# An antibody Fv against a bacterial MmcQ-like protein

How do you bind a surface where lysines, aspartates and nonpolar patches lie side by side? Covering a charged group costs it its water, so a binder must offer something in return while still fitting against the greasy parts. That is the problem posed by our target, a bacterial MmcQ-like protein.

Here is the target: MDFLSTQKYILNKHQAKEMFPSGPDMAVYKVCHKMFATLTAEGGVPRVSLKCDPDLALQLREQYPAVRPGFQMNKKHWNTIILDGSVPSAQIQRMIDHSYQLIVDNLPTADRDRLLAAKP

And here is the starting Fv: VH: QVQLKESGPGLVAPSQSLSITCTVSGFSLTKKIVNWVRQPPGKGLEWLGMISRSDLTFYNSALKSRLSISKDNSKSQVFLKMNSLHTDDTARYYCAREYDSYLDYWGQGTTLTVSS VL: DIQMTQSPASLSASVGETVTITCRASGNIFDKLAWYQQKQGKSPQLLVYYADFLADGVPSRFSGSGSGTQYSLKINSLQPEDFGSYYCQHDFTDESTFGGGTKLEIK

Folding the sequences together gives this model.
């Protein structure tokens, strides 16, 4: 997946919002005000950072050289994917879904119920 | 219904080893992560390490050379071992369940005294 | 690694007052911050996670706030049961660390 396809997939997540808190070079994606992804193209090769279960995060890093510990993030709970074409699009989509779901599962009950009730 | 309970030796001599057992109920160690935290008398909390669902471990870097965390899923037990004890290791030792990076349930703690 | 500086170290206040406790991180922790309450002789209990989410069962007089490197816990209308120690914790790096704690004494 390239930068634009990754961005589109992230923004298709229910009530995902894009912001640029550190300027145009890094996009931050939030649901209910909590970060579930970052996307940057700084240095020419796009990178996406995603929250991940710690056991799955290590398994993915062993399987894919382009899956690295979260850049400037909690290496236990975050991966960074170098979008160089070596990680299959379906795998990247599953990792985005996983990150989004981890944030939603951690929401206060009222916020989670409101979010889930609004799903088409 | 979630409970964690620590048990340990209470008193040990310097240079010996500590072994503390955390027995959990109300959740499975195949589904949840457990952390270890200690608190010296009259002082703050210090994170020691964690064990994941699949036995992956992370440790406080200052203590890593002396720490070992393991578990037995079938017995619902998590083990903390610390070698080469010093009097500075005197503390109350807690195990706690991780809820997505945060510790939502704590045991009552067990006191270890390291006395020469 | 990320160091947490918690202040004040101790605080005395009367019932009904509002108090604020702060934590400063040595680098950006992206809201990966929790607050814990520890009453004397008891285990810590989670109050706030992800900087501003209240844990289940925590009274609404507690609130968390902040971003980047500066975070706060506010207790409105202080009650006698709020006596104890308060700790922040970051979980932004592989090595989680606690702040030094704030001992809250009720006059």
């Amino acid at each position: 997946m390239d930068f634009l396809s990754t961005q589109k997939y992230i923004l298709n997540k229910h009530q995902a919002k894009e912001m640029f808190p550190s300027g145009p070079d890094m996009a931050v994606y939030k649901v209910c005000h909590k970060m579930f992804a970052t996307l940057t193209a700084e240095g020419g090769v796009p990178r996406v950072s995603l929250k991940c279960d710690p056991d799955l995060a290590l398994q993915l890093r062993e399987q894919y050289p382009a899956v690295r510990p979260g850049f400037q993030m909690n290496k236990k709970h975050w991966n960074t994917i170098i979008l160089d074409g070596s990680v299959p699009s379906a795998q990247i989509q599953r990792m985005i879904d996983h990150s989004y779901q981890l944030i939603v599962d951690n929401l206060p009950t009222a916020d989670r119920d409101r979010l889930l009730a609004a799903k088409p | 219904q979630v409970q964690l309970k620590e048990s340990g030796p209470g008193l040990v001599a310097p240079s010996q080893s500590l072994s503390i057992t955390c027995t959990v109920s109300g959740f499975s160690l195949t589904k949840k992560i457990v952390n270890w935290v200690r608190q010296p008398p009259g002082k703050g909390l210090e994170w020691l390490g964690m064990i994941s669902r699949s036995d992956l471990t992370f440790y406080n870097s200052a203590l890593k050379s002396r720490l070992s965390i393991s578990k037995d899923n079938s017995k619902s037990q998590v083990f903390l071992k610390m070698n080469s004890l010093h009097t500075d290791d005197t503390a109350r030792y807690y195990c706690a369940r991780e809820y997505d990076s945060y510790l939502d349930y704590w045991g009552q703690g067990t006191t270890l005294t390291v006395s020469s | 690694d990320i160091q947490m500086t918690q202040s004040p170290a101790s605080l005395s206040a009367s019932v009904g007052e509002t108090v604020t406790i702060t934590c400063r991180a040595s680098g950006n922790i992206f809201d990966k911050l929790a607050w814990y309450q520890q009453k004397q002789g008891k285990s810590p209990q989670l109050l706030v996670y992800y900087a501003d989410f209240l844990a289940d069962g925590v009274p609404s007089r507690f609130s968390g706030s902040g971003s980047g490197t500066q975070y706060s816990l506010k207790i409105n209308s202080l009650q006698p049961e709020d006596f104890g120690s308060y700790y922040c914790q970051h979980d932004f790096t592989d090595e989680s660390t606690f702040g030094g704690g704030t001992k809250l004494e009720i006059k």

The structures and outcomes you will meet all come from computation, and none has been checked in the laboratory. Numbering is sequential along each chain. Binder residues carry the label VH or VL, and unlabelled residues belong to the target. Each variant is built on, and compared with, the best design so far, which I call the incumbent.

## Across both chains

We begin with VH Asp100Lys/VL Asp94Ser, which gives a predicted loss in affinity. In CDR-H3, VH Asp100 forms a salt bridge with Lys51 and a hydrogen bond to Asn106, while VL Asp94 hydrogen-bonds to the backbone of Lys75 and Lys76. The variant has no reliable binding pose. A lysine facing Lys51 is presumably unwelcome, but either substitution could be responsible.

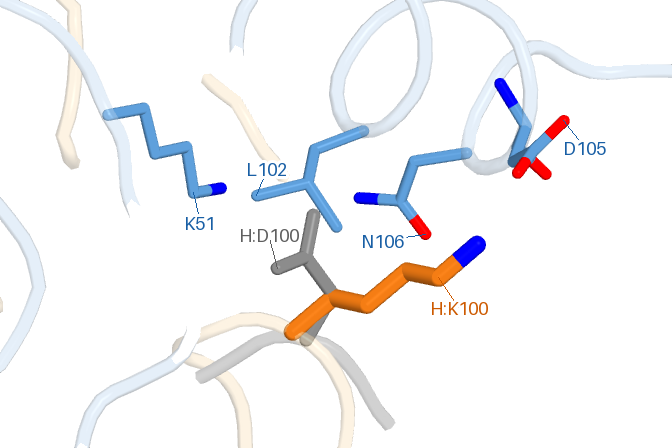
VH Asp100Lys near Lys51 and Asn106, with the old side chain gray, the new one orange and target residues blue. Here and below, any dashes link polar atoms that lie close in one sampled model; only those that persist from model to model count as bonds in the text.

Next, VH Leu56Phe/VL Phe53Gln, modelled with the target, is seemingly a weaker binder. VH Leu56 rests on Pro54, and VL Phe53 lies against Lys34, Leu107 and Pro108. We are enlarging one nonpolar side chain and making another polar, and without a trustworthy model of the complex we cannot separate the effects.

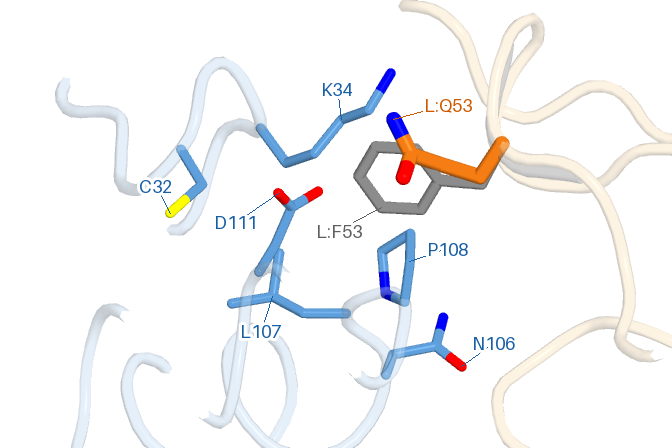
VL Phe53Gln, overlaid on the earlier design's pose, near Lys34, Leu107 and Pro108.

## The contact with Lys76

What VH Phe58Tyr does is boost predicted binding. Both rings sit against Lys76 from CDR-H2, and the added hydroxyl finds no evident partner. Elsewhere VL Phe30 reaches Pro21, but VL loses three polar contacts with Lys34 and Asn74. The contacts do not really explain the gain. This variant becomes the incumbent.

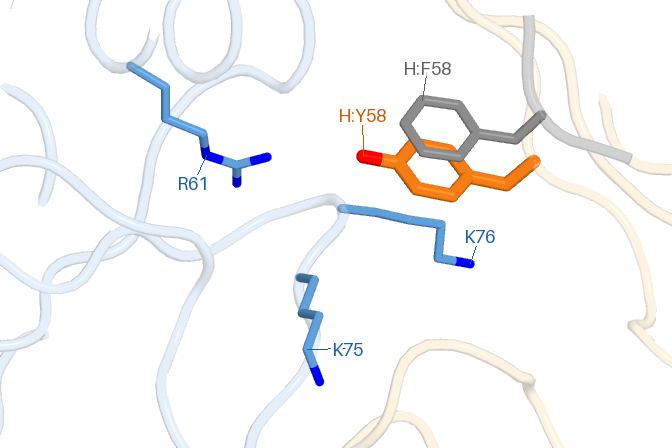
VH Phe58Tyr beside Arg61, Lys75 and Lys76.

Once VH Tyr58Asn/VL Tyr49Ser is introduced, the Fv is expected to bind much more weakly. The two tyrosines lie against Lys76 and Pro108 respectively, and with small polar replacements no convincing pose emerges. Lost ring surface is a likely cause, at one position or both.

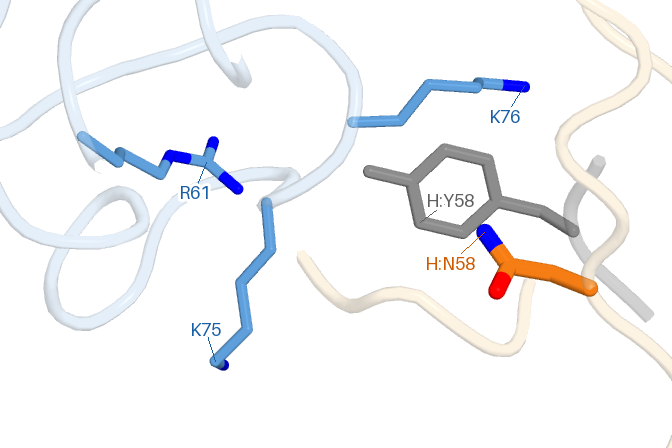
VH Tyr58Asn beside Arg61, Lys75 and Lys76.

## CDR-H3 and the VL contacts

Now take VH Ser101Tyr. The computed verdict is a loss. The serine only grazes His77, and the tyrosine variant cannot be placed with confidence. Perhaps the gap is too small for a ring.

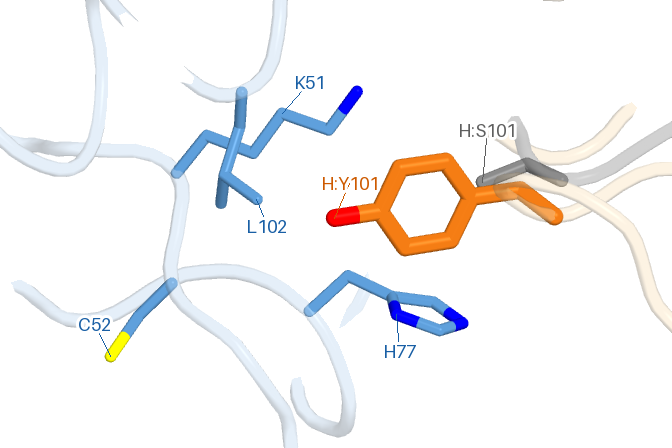
VH Ser101Tyr near Lys51, His77 and Leu102.

Against the target, VH Tyr99Thr/Asp100Ser makes for a much worse binder in the prediction. VH Tyr99 hydrogen-bonds to the backbone of Asn106, and VH Asp100 pairs with Lys51. A ring and a charge go together here, and the binding mode becomes uncertain.

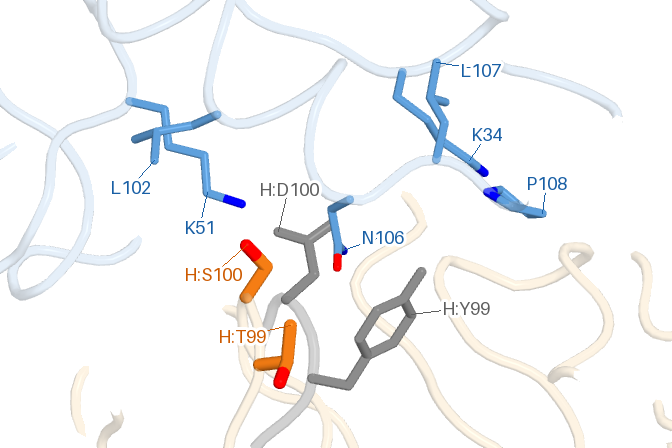
VH Tyr99Thr/Asp100Ser near Lys34, Lys51 and Asn106.

With VH Asp100Thr/VL Phe53Gln, we get a large loss in predicted affinity. Threonine cannot form the salt bridge with Lys51, and glutamine takes away the ring that covers Lys34 and Pro108. Again there is no dependable structure to tell us which matters more.

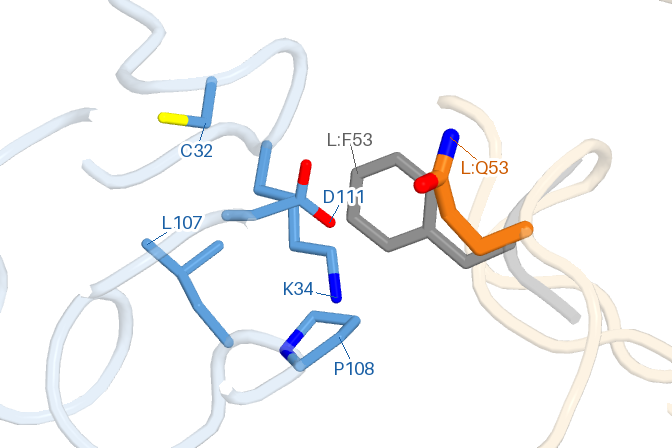
VL Phe53Gln, superimposed on the earlier design's pose, near Lys34, Pro108 and Asp111.

The single variant VH Asp100Val looks far weaker when modelled. Valine offers no charge to Lys51, and the Fv finds no clear pose. This time the substitution stands alone, so the position itself matters, probably through that salt bridge.

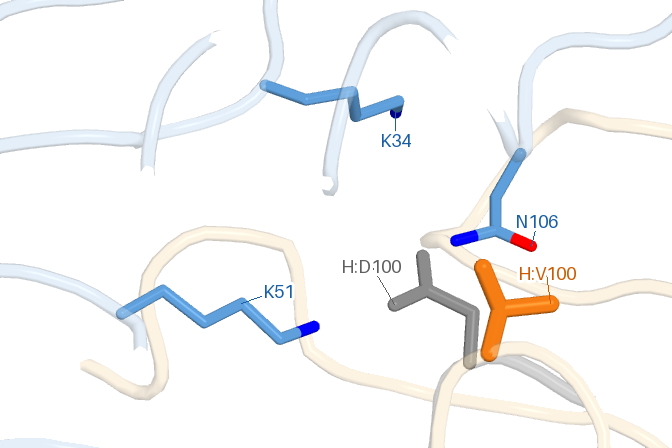
VH Asp100Val among Lys34, Lys51 and Asn106.

The effect of VH Ser101Thr/VL Tyr49Phe is to raise predicted binding sharply. Threonine, just one methyl larger than serine, now packs against His77. In the VL framework, phenylalanine keeps the contact with Pro108. Around them, VH Tyr99 settles against Asn106, VL Phe53 reaches Asp111, and VL Asp91 regains a backbone hydrogen bond with Asn74. A snugger fit is plausible, though the credit belongs to the pair. We carry both forward in the new incumbent.

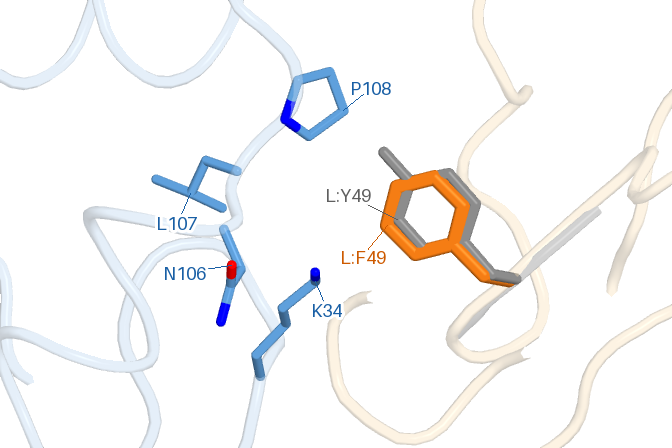
VL Tyr49Phe near Asn106, Leu107 and Pro108.

Introduce VH Asp100Ser, and the Fv becomes a much weaker binder in the model. In this incumbent the aspartate bridges both Lys34 and Lys51, whereas the serine variant yields no credible complex. Since polar serine fails as nonpolar valine does, I infer that the site wants the negative charge.

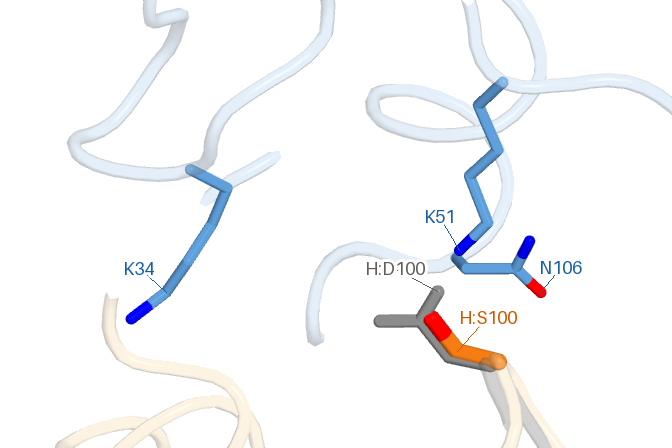
VH Asp100Ser among Lys34, Lys51 and Asn106.

For VH Glu98Gln/Tyr99Trp, the predicted verdict is a heavy loss. VH Glu98 hydrogen-bonds to His77, and VH Tyr99 both touches Asn106 and bonds to its backbone. The variant's pose is unresolved, which could reflect the missing charge, the larger ring, or both.

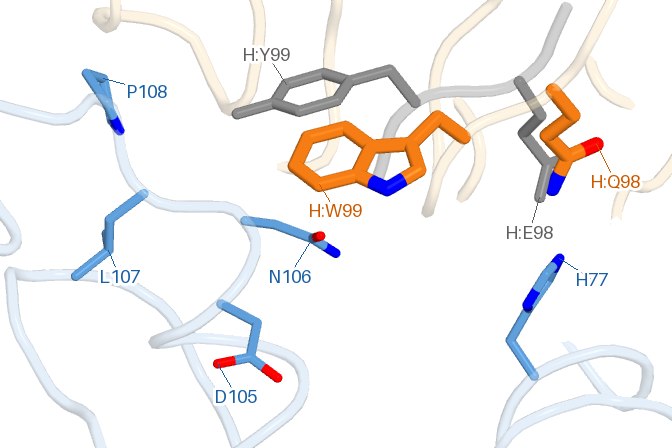
VH Glu98Gln/Tyr99Trp near His77, Asn106 and Pro108.

## CDR-H2 and the surface around Pro54

VH Met50Asp makes for a far worse binder, by computation. Methionine spans Pro54 and Lys76. Aspartate gives up Pro54 but forms a salt bridge with Lys76, as VH Glu98 now does too. Meanwhile VH Leu56 also leaves Pro54, two backbone hydrogen bonds disappear, and VL Lys32 sits close to the like-charged Lys51. Apparently, new salt bridges need not repay lost nonpolar packing and the cost of burying a charge.

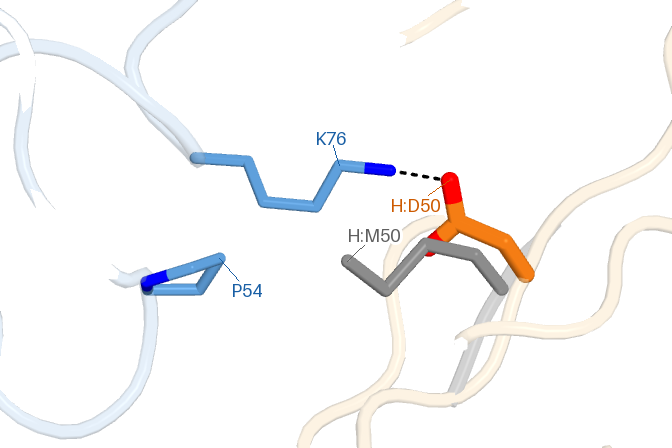
VH Met50Asp with Pro54 and Lys76.

VH Arg53Asn brings a steep drop in predicted affinity. The arginine forms salt bridges with both Asp53 and Asp55 of the target. Short, neutral asparagine can make neither, which probably explains why no firm pose is found.

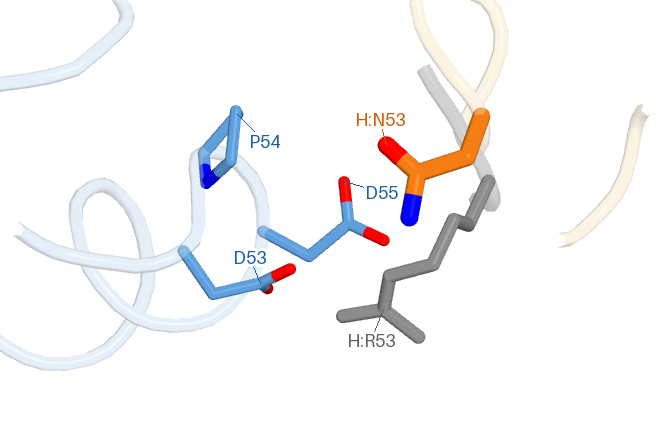
VH Arg53Asn beside Asp53, Pro54 and Asp55.

In the modelled complex, VH Leu56Tyr/VL Asp91Glu appears to be a weaker binder. Leucine touches Pro54 and Leu58, while tyrosine keeps Leu58 but trades Pro54 for Asp55. VL Glu91 retains the backbone hydrogen bond with Asn74 and adds another bond to it. Losing Pro54 may be the cost, although neither substitution is isolated.

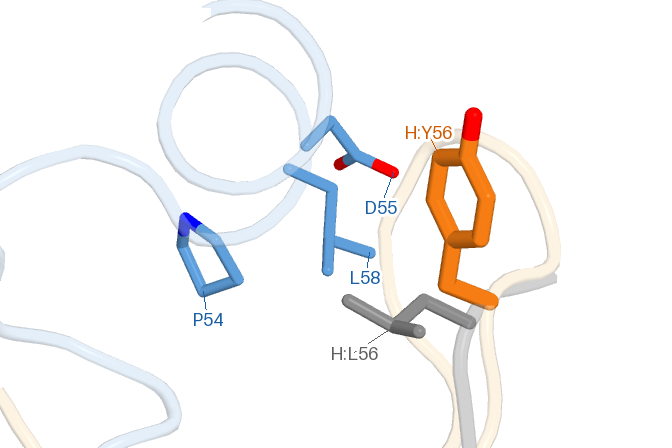
VH Leu56Tyr beside Pro54, Asp55 and Leu58.

## Around His77, Trp78 and Asn106

What VH Glu98Ser does is greatly reduce predicted binding. Glutamate hydrogen-bonds to His77, and serine is probably too short to reach, though the model is too uncertain to show it. The earlier glutamine variant also lost, hinting that charge matters, but it carried a second substitution.

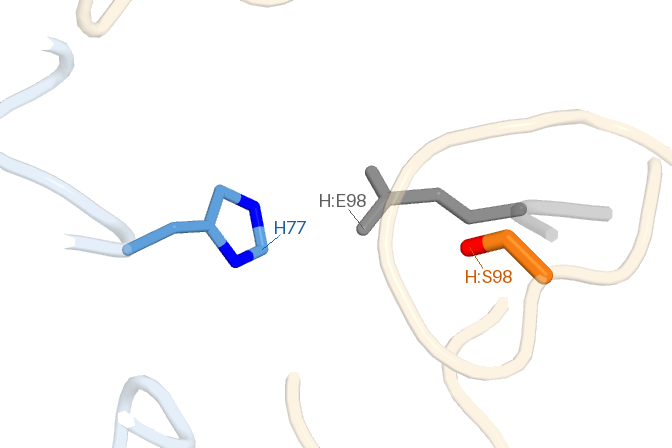
VH Glu98Ser with His77.

Once VL Asp31Glu/Lys32Met is introduced, the Fv is predicted to bind more tightly. In CDR-L1, glutamate preserves the salt bridge with Lys30, and methionine keeps the contact with Trp78 while adding Met35. VH Trp47 now meets Lys76, and VL Tyr50 gains a contact with Ile103 and a backbone hydrogen bond with Lys34. Removing a positive charge from this lysine-rich neighbourhood may help, but we only see the pair together. It becomes the incumbent.

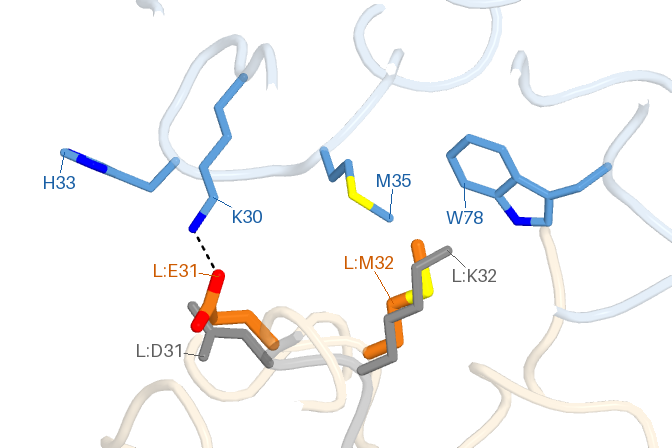
VL Asp31Glu/Lys32Met near Lys30, Met35 and Trp78.

Consider VH Tyr99Phe. The computed verdict is a gain. Phenylalanine gives up the hydrogen bond to the backbone of Asn106 but stays packed against that residue. The contacts alone do not account for the improvement; perhaps that bond never repaid the cost of taking the hydroxyl out of water. We keep this substitution.

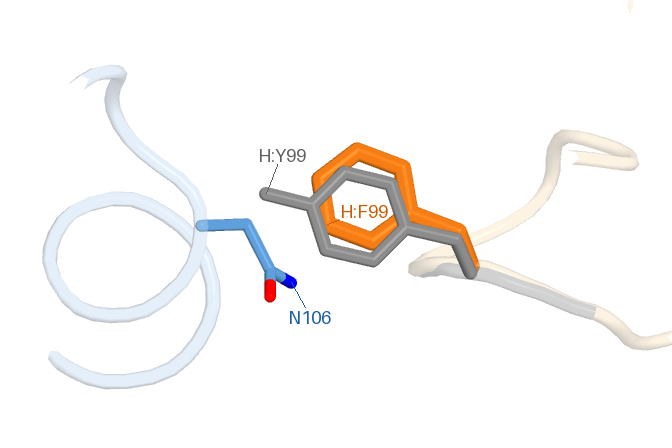
VH Tyr99Phe with Asn106.

## The interface as a whole

That variant is the overall best, with a confidently modelled interface and much stronger predicted binding than the start. It carries VH Phe58Tyr/Tyr99Phe/Ser101Thr and VL Asp31Glu/Lys32Met/Tyr49Phe.

Its sequence is: VH: QVQLKESGPGLVAPSQSLSITCTVSGFSLTKKIVNWVRQPPGKGLEWLGMISRSDLTYYNSALKSRLSISKDNSKSQVFLKMNSLHTDDTARYYCAREFDTYLDYWGQGTTLTVSS VL: DIQMTQSPASLSASVGETVTITCRASGNIFEMLAWYQQKQGKSPQLLVFYADFLADGVPSRFSGSGSGTQYSLKINSLQPEDFGSYYCQHDFTDESTFGGGTKLEIK

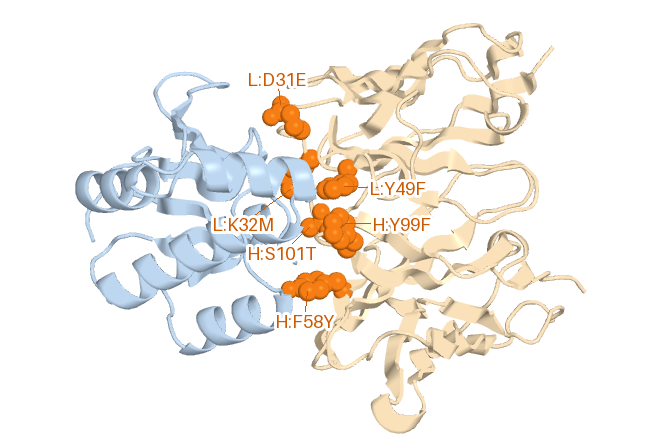
The final complex, with the target pale blue, the binder pale orange and side chains that differ from the start as orange spheres.

So what does this target want? The predictions favor three charged anchors: VH Asp100 at Lys51, VH Arg53 at Asp53 and Asp55, and VH Glu98 at His77. Around them they favor nonpolar packing, with VH Met50 and VH Leu56 on Pro54, and rings at VH Tyr58 on Lys76 and VH Phe99 on Asn106. With evidence only from paired substitutions, they also favor small VH Thr101 at His77, VL Phe49 and VL Phe53 at Pro108, VL Met32 at Trp78, and an acidic VL Glu31 at Lys30.

They argue against neutralizing the anchors, putting a bulky ring at VH 101, or trading the packing on Pro54 for a salt bridge. In these models, the gains come from modest substitutions that leave the charged anchors in place.